# Editing an antibody Fv against a SWIM-type domain-containing protein

The binder, an antibody Fv, covered a surface of helices, strands and loops on a SWIM-type domain-containing protein from Haloarculaceae. Charged side chains lay there among histidines, threonines, tyrosines and prolines.

Target sequence: MAATADAGDVDLAALAQLDDRDVKALTEPMDIYADDPATRDEQVAVYNHGTRYVIDLVAETCTCPDMLHRRPDGGCKHCRRIQFLRGEREIPAGVDPDALDETLREHIDDGGDR

Starting design: VH: QVQLVQSGAEVKKPGASVKVSCKASGYTSTTYLINWMRQAPGQGLEWMGWISFLSGKTTYADKFQGRVTFTLDTSISTAYMELSRLRSDDTAVYYCARSENDTPDYGFQYWGQGTLVTVSS VL: DVVMTQSPLSLPVTLGQPASISCRSSQSLVDDDDFNLLHWYLQKPGQSPQLLIYLASYRFSGVPDRFSGSGSGTDFTLKISRVEAEDVGVYYCMQALQLPPTFGQGTKLEIK

Computed backbone of the complex, before any changes:
């Protein structure tokens, strides 16, 4: 009974070409708000795992521990989610759309008006 | 400079209530938690709960649910902890402490000086 | 609740010598982003606690570099490379991954 392994194999292969932060940025549930009480005009709030982080779109910063302490090239998973949403970061062609977080998939389907 | 200043020591009888204040100064942001801890004489630290300064939402440790209430007066940057139906084993130093970004993830960065509450008959 | 166990509970140290304090949790403290939500505090005699180390290994602002933290998962260590007289007090670890946040029993560091 390994009939469903083929779909999982394709999805894993496409995701394996990405570093871990990209995978998380594509697949983790994140809710993003431009009008959150904690944000100014150039900022958005990202809610992930019950915690609010603030991203400054101009400075390209995030309040999360990863950005504060690791400062990864290309940004933390939260900044990368924004980059994917804005079309600044390319989603690989092999990634199954059903593997994407629902809010990211819906945004891409709607033409990215956020 | 961030500072938390608590109200003075209290002596109470069993069955009474106590309300401890925690006034914050030196702040430019409201996105933080005020955490409450206590430390019985010669004992370690025990977390009682928190209140979000931004939202006013509270979380209470199960042990204190129903006996403790956290409130805010944002006009004077002050948090309050009220503990009711006091018992002798509630004798402790009570601390407020600030944690950033509505989360304990960065630790409790600034602490009040503590308020001794003595409960004796 | 996550149980935090410190050792030793009493730590006499000669001035200028290193000290090491262990903290063990009953559950892994690793979050979804591979951070360990483990913090260290010092309570000097007659004072409130002060944050030393957060996320297992990062020194809080103003903390001398003779303090360092390490460890992952369930086993954590606080080290003082050369103990000074001002380091006397009780050291607590605290986990912040699960509600309620919970503290170790404390390690009393004294100069012998």
């Amino acid at each position: 009974m390994a009939a469903t392994a083929d779909a999982g194999d394709v999805d894993l292969a496409a995701l394996a070409q990405l570093d871990d932060r990209d995978v998380k940025a594509l697949t983790e549930p994140m809710d993003i708000y431009a009008d959150d009480p904690a944000t100014r005009d150039e900022q958005v709030a990202v809610y992930n795992h019950g915690t609010r982080y603030v991203i400054d779109l101009v400075a390209e910063t995030c309040t999360c521990p990863d950005m504060l302490h690791r400062r990864p090239d290309g940004g933390c998973k939260h900044c990368r989610r924004i980059q994917f949403l804005r079309g600044e970061r390319e989603i690989p062609a092999g990634v199954d759309p059903d593997a994407l977080d629902e809010t990211l998939r819906e945004h891409i389907d709607d033409g990215g008006d956020r | 400079q961030v500072q938390l200043v608590q109200s003075g020591a209290e002596v109470k009888k069993p069955g009474a209530s106590v309300k401890v204040s925690c006034k914050a100064s030196g702040y430019t942001s409201t996105t933080y938690l005020i955490n409450w801890m206590r430390q019985a004489p010669g004992q370690g630290l025990e977390w009682m709960g928190w209140i979000s300064f931004l939202s006013g939402k509270t979380t209470y440790a199960d042990k204190f649910q129903g006996r403790v209430t956290f409130t805010l007066d944002t006009s004077i940057s002050t948090a309050y902890m009220e503990l009711s139906r006091l018992r002798s084993d509630d004798t402790a130093v009570y601390y407020c402490a600030r944690s950033e970004n509505d989360t304990p993830d960065y630790g409790f960065q600034y602490w009040g000086q503590g308020t001794l509450v003595t409960v004796s008959s | 609740d996550v149980v935090m166990t410190q050792s030793p509970l009493s730590l006499p140290v000669t001035l200028g010598q290193p000290a090491s304090i262990s903290c063990r949790s009953s559950q892994s403290l690793v979050d979804d982003d591979d951070f360990n939500l483990l913090h260290w505090y010092l309570q000097k005699p007659g004072q409130s606690p002060q944050l030393l180390i957060y996320l297992a290994s990062y020194r809080f602002s103003g903390v001398p570099d003779r303090f360092s933290g390490s460890g992952s998962g369930t086993d954590f260590t606080l080290k003082i490379s050369r103990v000074e007289a001002e380091d006397v007090g009780v050291y607590y670890c605290m986990q912040a991954l699960q509600l309620p946040p919970t503290f170790g029993q404390g390690t009393k560091l004294e100069i012998k």

All structures and outcomes here were computed, and none was measured in an experiment. Numbering runs sequentially along each chain and follows no antibody scheme.

At the start, heavy-chain Asp102 formed a salt bridge with target Arg52, and heavy-chain Tyr106 met target Thr63 and Pro65. The light chain lay mainly against the target's helices. The antibody's binding loops are called CDRs below.

Design 1. Light-chain Asp33→Ser in CDR-L1 and Tyr58→Glu in CDR-L2 had a negative predicted effect. Asp33 had formed salt bridges with target Lys24 and Lys77, while Tyr58 had rested against target His69. The variant could not be placed reliably, so its contacts were unknown. Losing either the charge pairing or the aromatic ring could have been responsible.

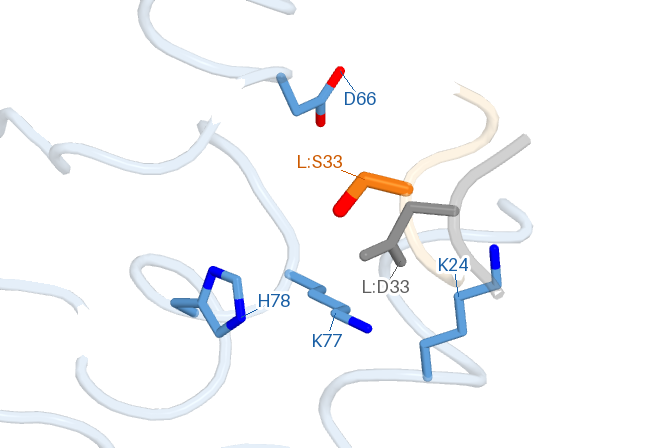
Light-chain Asp33→Ser near target Lys24 and Lys77, with the old side chain gray, the new one orange and target residues blue. The close-ups each come from a single predicted structure, whose polar contacts are dashed; a bond that most other predictions lack is treated as absent in the text.

Design 2. For heavy-chain Tyr106→Leu in CDR-H3 with light-chain Tyr58→Asn, the predicted effect was negative. Tyr106 had hydrogen-bonded to the backbone of target Thr63 and leaned on Pro65. No dependable pose emerged, but a leucine side chain cannot make that bond, and asparagine offers target His69 less surface than tyrosine does.

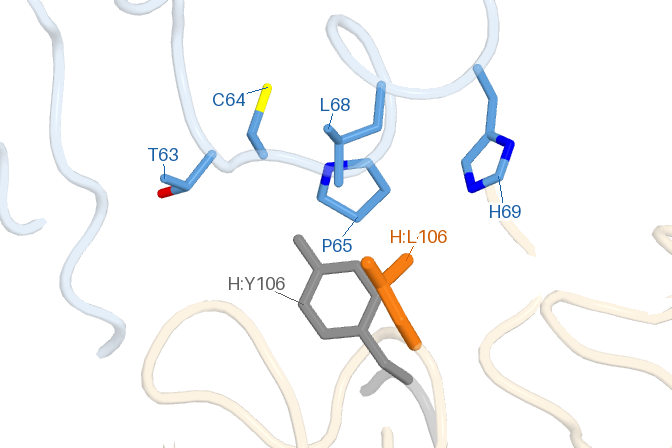
Heavy-chain Tyr106→Leu beside target Thr63, Pro65 and Leu68.

Design 3. Pairing heavy-chain Asn101→Tyr in CDR-H3 with light-chain Tyr58→Ala gave a negative predicted effect. Asn101 had only grazed target Thr63, and the new arrangement was uncertain. Every design so far had removed the Tyr58 ring from target His69, which suggested that it mattered, although it was never edited alone.

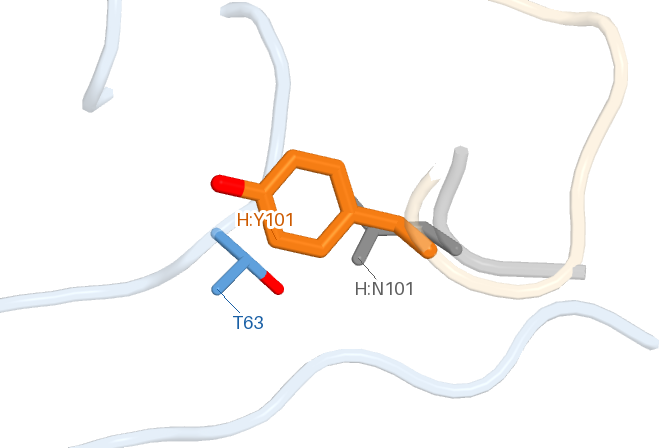
Heavy-chain Asn101→Tyr next to target Thr63.

Design 4. Heavy-chain Asn101→Leu came with light-chain Asp32→Asn in CDR-L1, and the predicted effect was positive. Leu101 settled against target Thr63. Asn32 kept a backbone hydrogen bond to target Lys24 and added packing and a hydrogen bond with His49. Elsewhere, heavy-chain Leu54, Asp102 and Tyr106 gained packing against target Ala38, Arg52 and Leu68, respectively. Leucine probably suited the threonine's methyl group, and a neutral amide may have sat more easily near target Glu28. This became the best design so far, and both edits were carried forward.

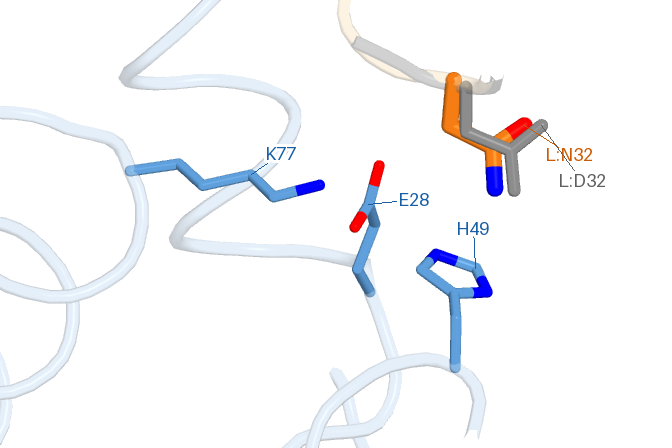
Light-chain Asp32→Asn among target Glu28, His49 and Lys77.

Design 5. The predicted effect of heavy-chain Thr103→His in CDR-H3 and light-chain Tyr54→Leu in the framework was negative. Thr103 had lain against target Thr51, whereas histidine only brushed Thr63 and Leu68. Leucine gave up the tyrosine's hydrogen bond and most of its contact with target His69. Heavy-chain Leu101 and Asp102 also lost packing, so both chains appeared to loosen.

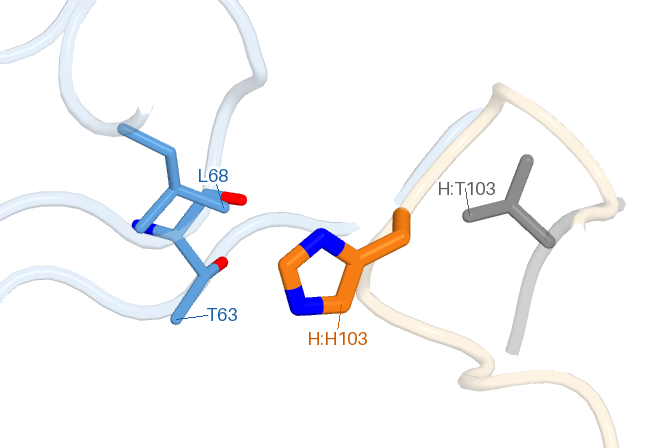
Heavy-chain Thr103→His near target Thr63 and Leu68, with the old binder laid onto the new pose.

Design 6. Light-chain Tyr54→Thr and Tyr58→Val had a strongly negative predicted effect. Both rings had pressed against target His69, with Tyr54 also supplying a hydrogen bond. The variant had no trustworthy pose, and the short, branched replacements probably could not reach the histidine as the rings had.

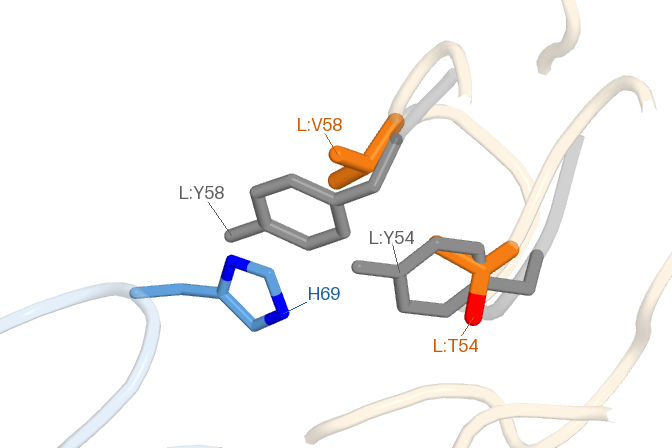
Light-chain Tyr54→Thr and Tyr58→Val around target His69.

Design 7. With heavy-chain Tyr106→Trp and light-chain Asn32→Asp, the predicted effect was strongly negative. Tyr106 had fitted against target Thr63, Pro65 and Leu68, and Asn32 had engaged target His49. The new contacts could not be established. Because the starting design had accommodated Asp32, the bulkier tryptophan was a plausible cause, though the reversal may have contributed.

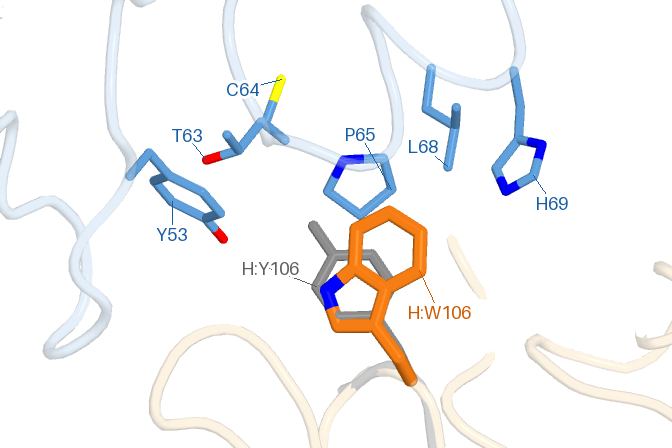
Heavy-chain Tyr106→Trp beside target Thr63, Pro65 and Leu68.

Design 8. Combining light-chain Phe35→Val in CDR-L1 with light-chain Tyr54→Leu produced a large negative predicted effect. Phe35 had covered target Pro65, Asp66 and Arg70, and the variant found no reliable placement. The same Tyr54 edit had accompanied a smaller setback in design 5, which pointed to an added cost from losing the phenyl ring.

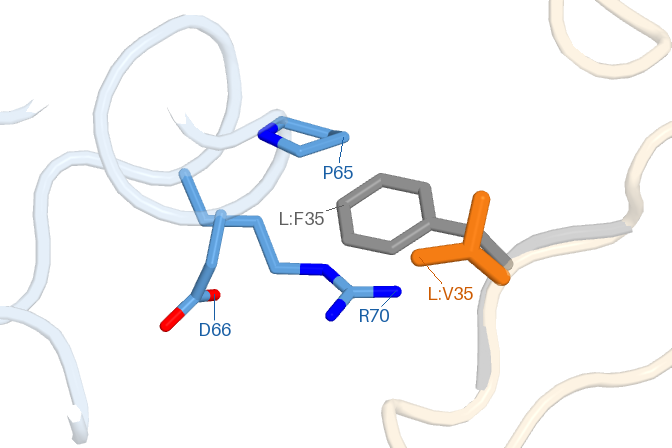
Light-chain Phe35→Val near target Pro65, Asp66 and Arg70, with the variant laid onto the earlier pose.

Design 9. Heavy-chain Thr31→Trp in CDR-H1 joined light-chain Phe35→Thr, and the predicted effect was strongly negative. Thr31 had sat against target Ala38, where tryptophan may have been too large. Threonine was also unlikely to replace the broad nonpolar face of Phe35. The pose was too uncertain to check either explanation.

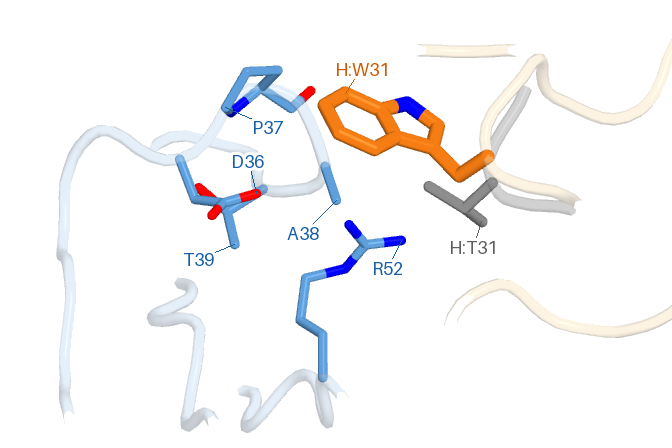
Heavy-chain Thr31→Trp near target Pro37, Ala38 and Arg52, with the variant laid onto the earlier pose.

Design 10. Heavy-chain Leu54→Tyr in CDR-H2 and Asp105→Ile in CDR-H3 had a positive predicted effect. Leu54 had touched target Pro37 and Ala38; tyrosine kept Ala38 and reached Arg52 with packing and a hydrogen bond. Asp105 had only skimmed target Thr51 and Tyr53, whereas isoleucine lay against Pro65, a plausible nonpolar match. Although heavy-chain Asp102 lost its packing against target Arg52, this became the best design so far, and both edits were kept.

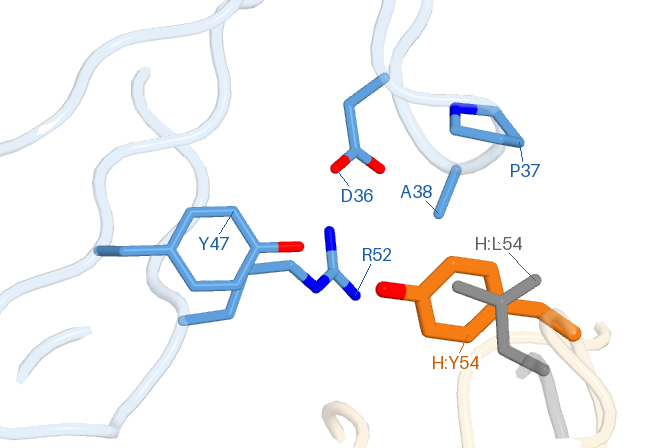
Heavy-chain Leu54→Tyr among target Pro37, Ala38 and Arg52.

Design 11. For heavy-chain Tyr54→Asn and Ile105→Pro, the predicted effect was negative. Asn54 made only glancing contacts, and Pro105 left target Pro65 to graze Thr51. Neighbouring heavy-chain Tyr106 lost its hold on target Thr63, Pro65 and Leu68, suggesting that proline's constrained backbone had reshaped the loop.

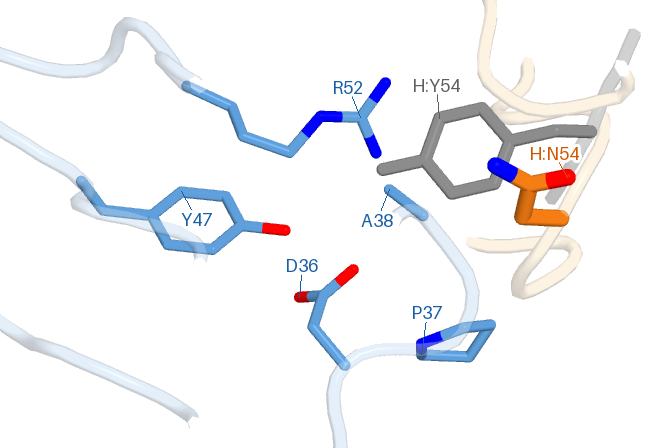
Heavy-chain Tyr54→Asn near target Pro37, Ala38 and Arg52.

Design 12. The predicted effect of heavy-chain Tyr54→Leu with Ile105→Ala was strongly negative. Leucine returned to target Pro37 and Ala38 without the bond to Arg52, and alanine made no lasting contact. Uncovering target Pro65 probably contributed, but the contacts did not explain why the drop exceeded that of design 11.

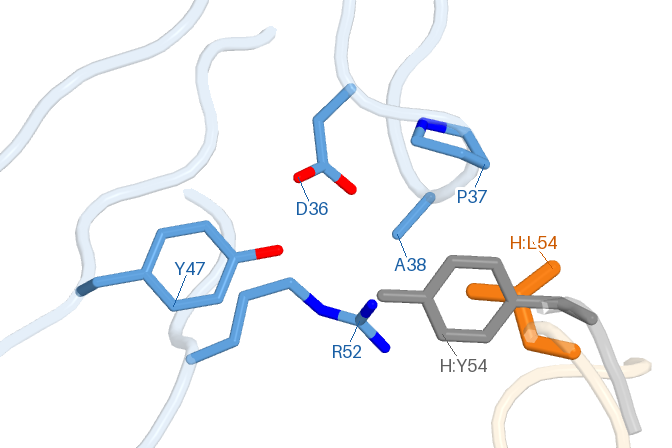
Heavy-chain Tyr54→Leu near target Pro37, Ala38 and Arg52.

Design 13. Light-chain Asp33→Glu and Phe35→Glu gave a large negative predicted effect. No credible pose remained. Glu33 preserved the charge that had paired with target Lys24 and Lys77 but lengthened its reach, while Glu35 replaced the ring over target Pro65 with another acid. Lost packing, or repulsion from target Glu28 and Asp66, may have been the cost.

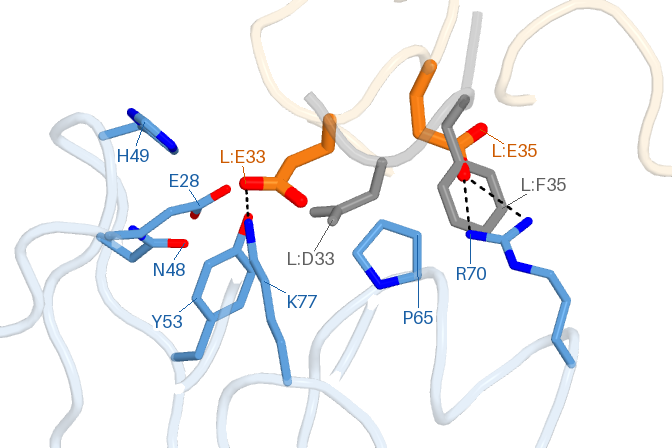
Light-chain Asp33→Glu and Phe35→Glu among target Glu28, Pro65, Arg70 and Lys77.

Design 14. With heavy-chain Tyr54→Asn and light-chain Asn32→Tyr, the predicted effect was roughly neutral. Asn54 exchanged contacts with target Ala38 and Arg52 for a hydrogen bond to the Pro37 backbone. Tyr32 retained the backbone bond to target Lys24 and packing against His49, but lost the hydrogen bond to that histidine. Either both positions were tolerant or the edits offset each other. Design 10 remained the best design so far.

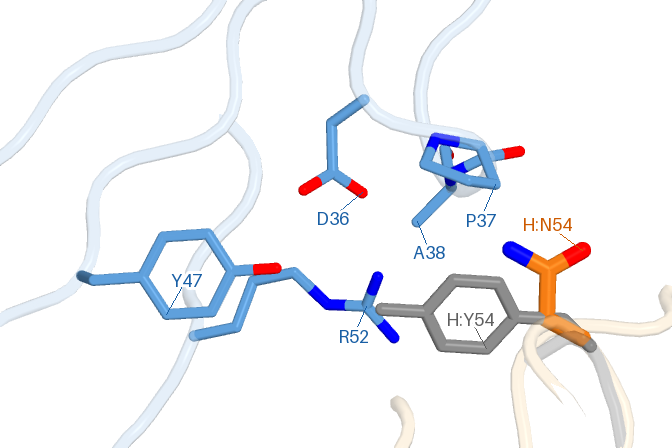
Heavy-chain Tyr54→Asn beside target Pro37, Ala38 and Arg52.

Design 15. Pairing heavy-chain Thr30→Ser in CDR-H1 with heavy-chain Thr103→Ser gave a positive predicted effect. Ser30 just reached target Ala38, where threonine had made no stable contact. Thr103 had by now only brushed target Thr51, but serine nestled against it and formed a hydrogen bond. Heavy-chain Leu101 gained target Thr51 and Tyr53, while heavy-chain Tyr54 lost Ala38. The smaller residue at 103 may have let CDR-H3 sit closer. Both edits were carried forward in the new best design so far.

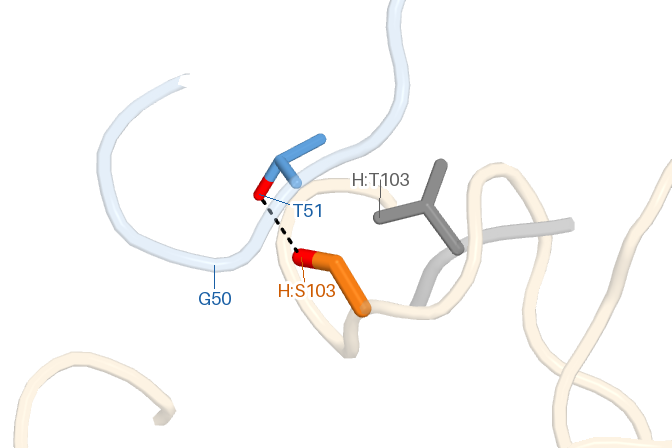
Heavy-chain Thr103→Ser next to target Gly50 and Thr51.

Design 16. Heavy-chain Ser30→Thr and Leu101→Gly had a negative predicted effect. Position 30 grazed target Ala38 either way. Leu101 had spanned target Thr51, Tyr53 and Thr63 and shared a backbone-to-backbone hydrogen bond with Arg52, whereas glycine kept only faint contact with Arg52. Heavy-chain Ser103 also lost packing, making the missing leucine the likelier cause.

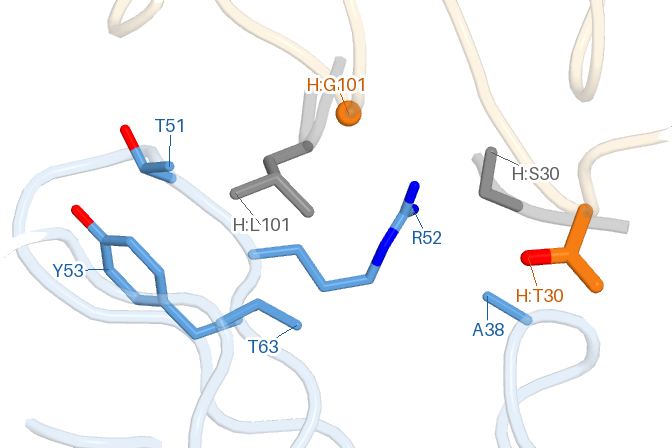
Heavy-chain Leu101→Gly and Ser30→Thr with target Ala38, Thr51, Arg52, Tyr53 and Thr63.

Design 17. For heavy-chain Thr31→Val and light-chain Asp33→Asn, the predicted effect was strongly negative. Valine lay against target Ala38 and Arg52 but lacked threonine's hydrogen bond to Arg52. Asn33 kept the backbone bond to target Arg70 and packing against Lys77, yet lost the salt bridges to Lys24 and Lys77. Neither removing a like charge near target Glu28 nor a new bond from light-chain Asn32 to Lys77 compensated. Since both edits roughly preserved shape, the lost charge or hydroxyl probably mattered.

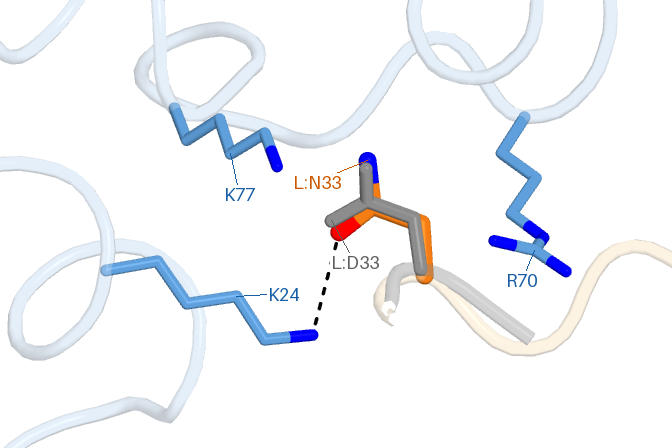
Light-chain Asp33→Asn among target Lys24, Arg70 and Lys77.

Design 15 was the best overall, with a confidently modelled interface and a large positive predicted effect relative to the start. It carried heavy-chain Thr30→Ser, Leu54→Tyr, Asn101→Leu, Thr103→Ser and Asp105→Ile, plus light-chain Asp32→Asn.

Final design: VH: QVQLVQSGAEVKKPGASVKVSCKASGYTSSTYLINWMRQAPGQGLEWMGWISFYSGKTTYADKFQGRVTFTLDTSISTAYMELSRLRSDDTAVYYCARSELDSPIYGFQYWGQGTLVTVSS VL: DVVMTQSPLSLPVTLGQPASISCRSSQSLVDNDDFNLLHWYLQKPGQSPQLLIYLASYRFSGVPDRFSGSGSGTDFTLKISRVEAEDVGVYYCMQALQLPPTFGQGTKLEIK

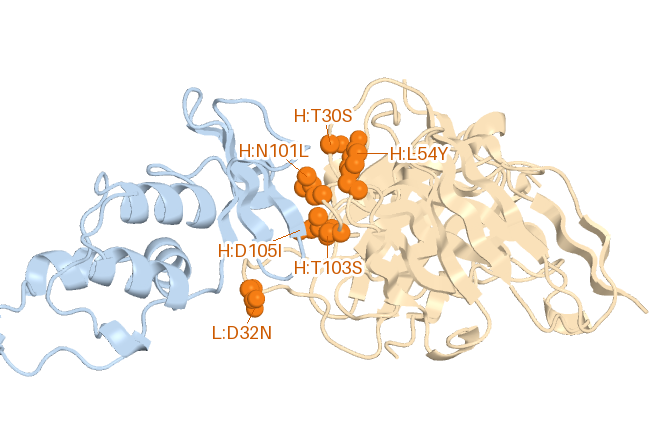
The whole final complex, with the target pale blue, the binder pale orange and side chains that differ from the start as orange spheres.

Because edits came in pairs, the preferences at single positions remained inferences. In the heavy chain, the predictions favored aliphatic Leu101 over target Thr51, Tyr53 and Thr63, Ile105 against Pro65, and Tyr106 bonded to the Thr63 backbone. Small hydroxyl side chains suited heavy-chain positions 31 and 103, facing target Arg52 and Thr51, alongside the unedited Asp102 salt bridge. Heavy-chain position 54 seemed more flexible, and its tyrosine ended up against target Pro37.

In the light chain, the predictions favored a neutral residue at 32 beside target His49, Asp33 between the target's lysines, Phe35 across target Pro65, Asp66 and Arg70, and tyrosines at 54 and 58 around target His69. They argued against shrinking those rings or neutralizing light-chain Asp33, and against heavy-chain glycine at 101, proline or alanine at 105, and tryptophan at 31 or 106.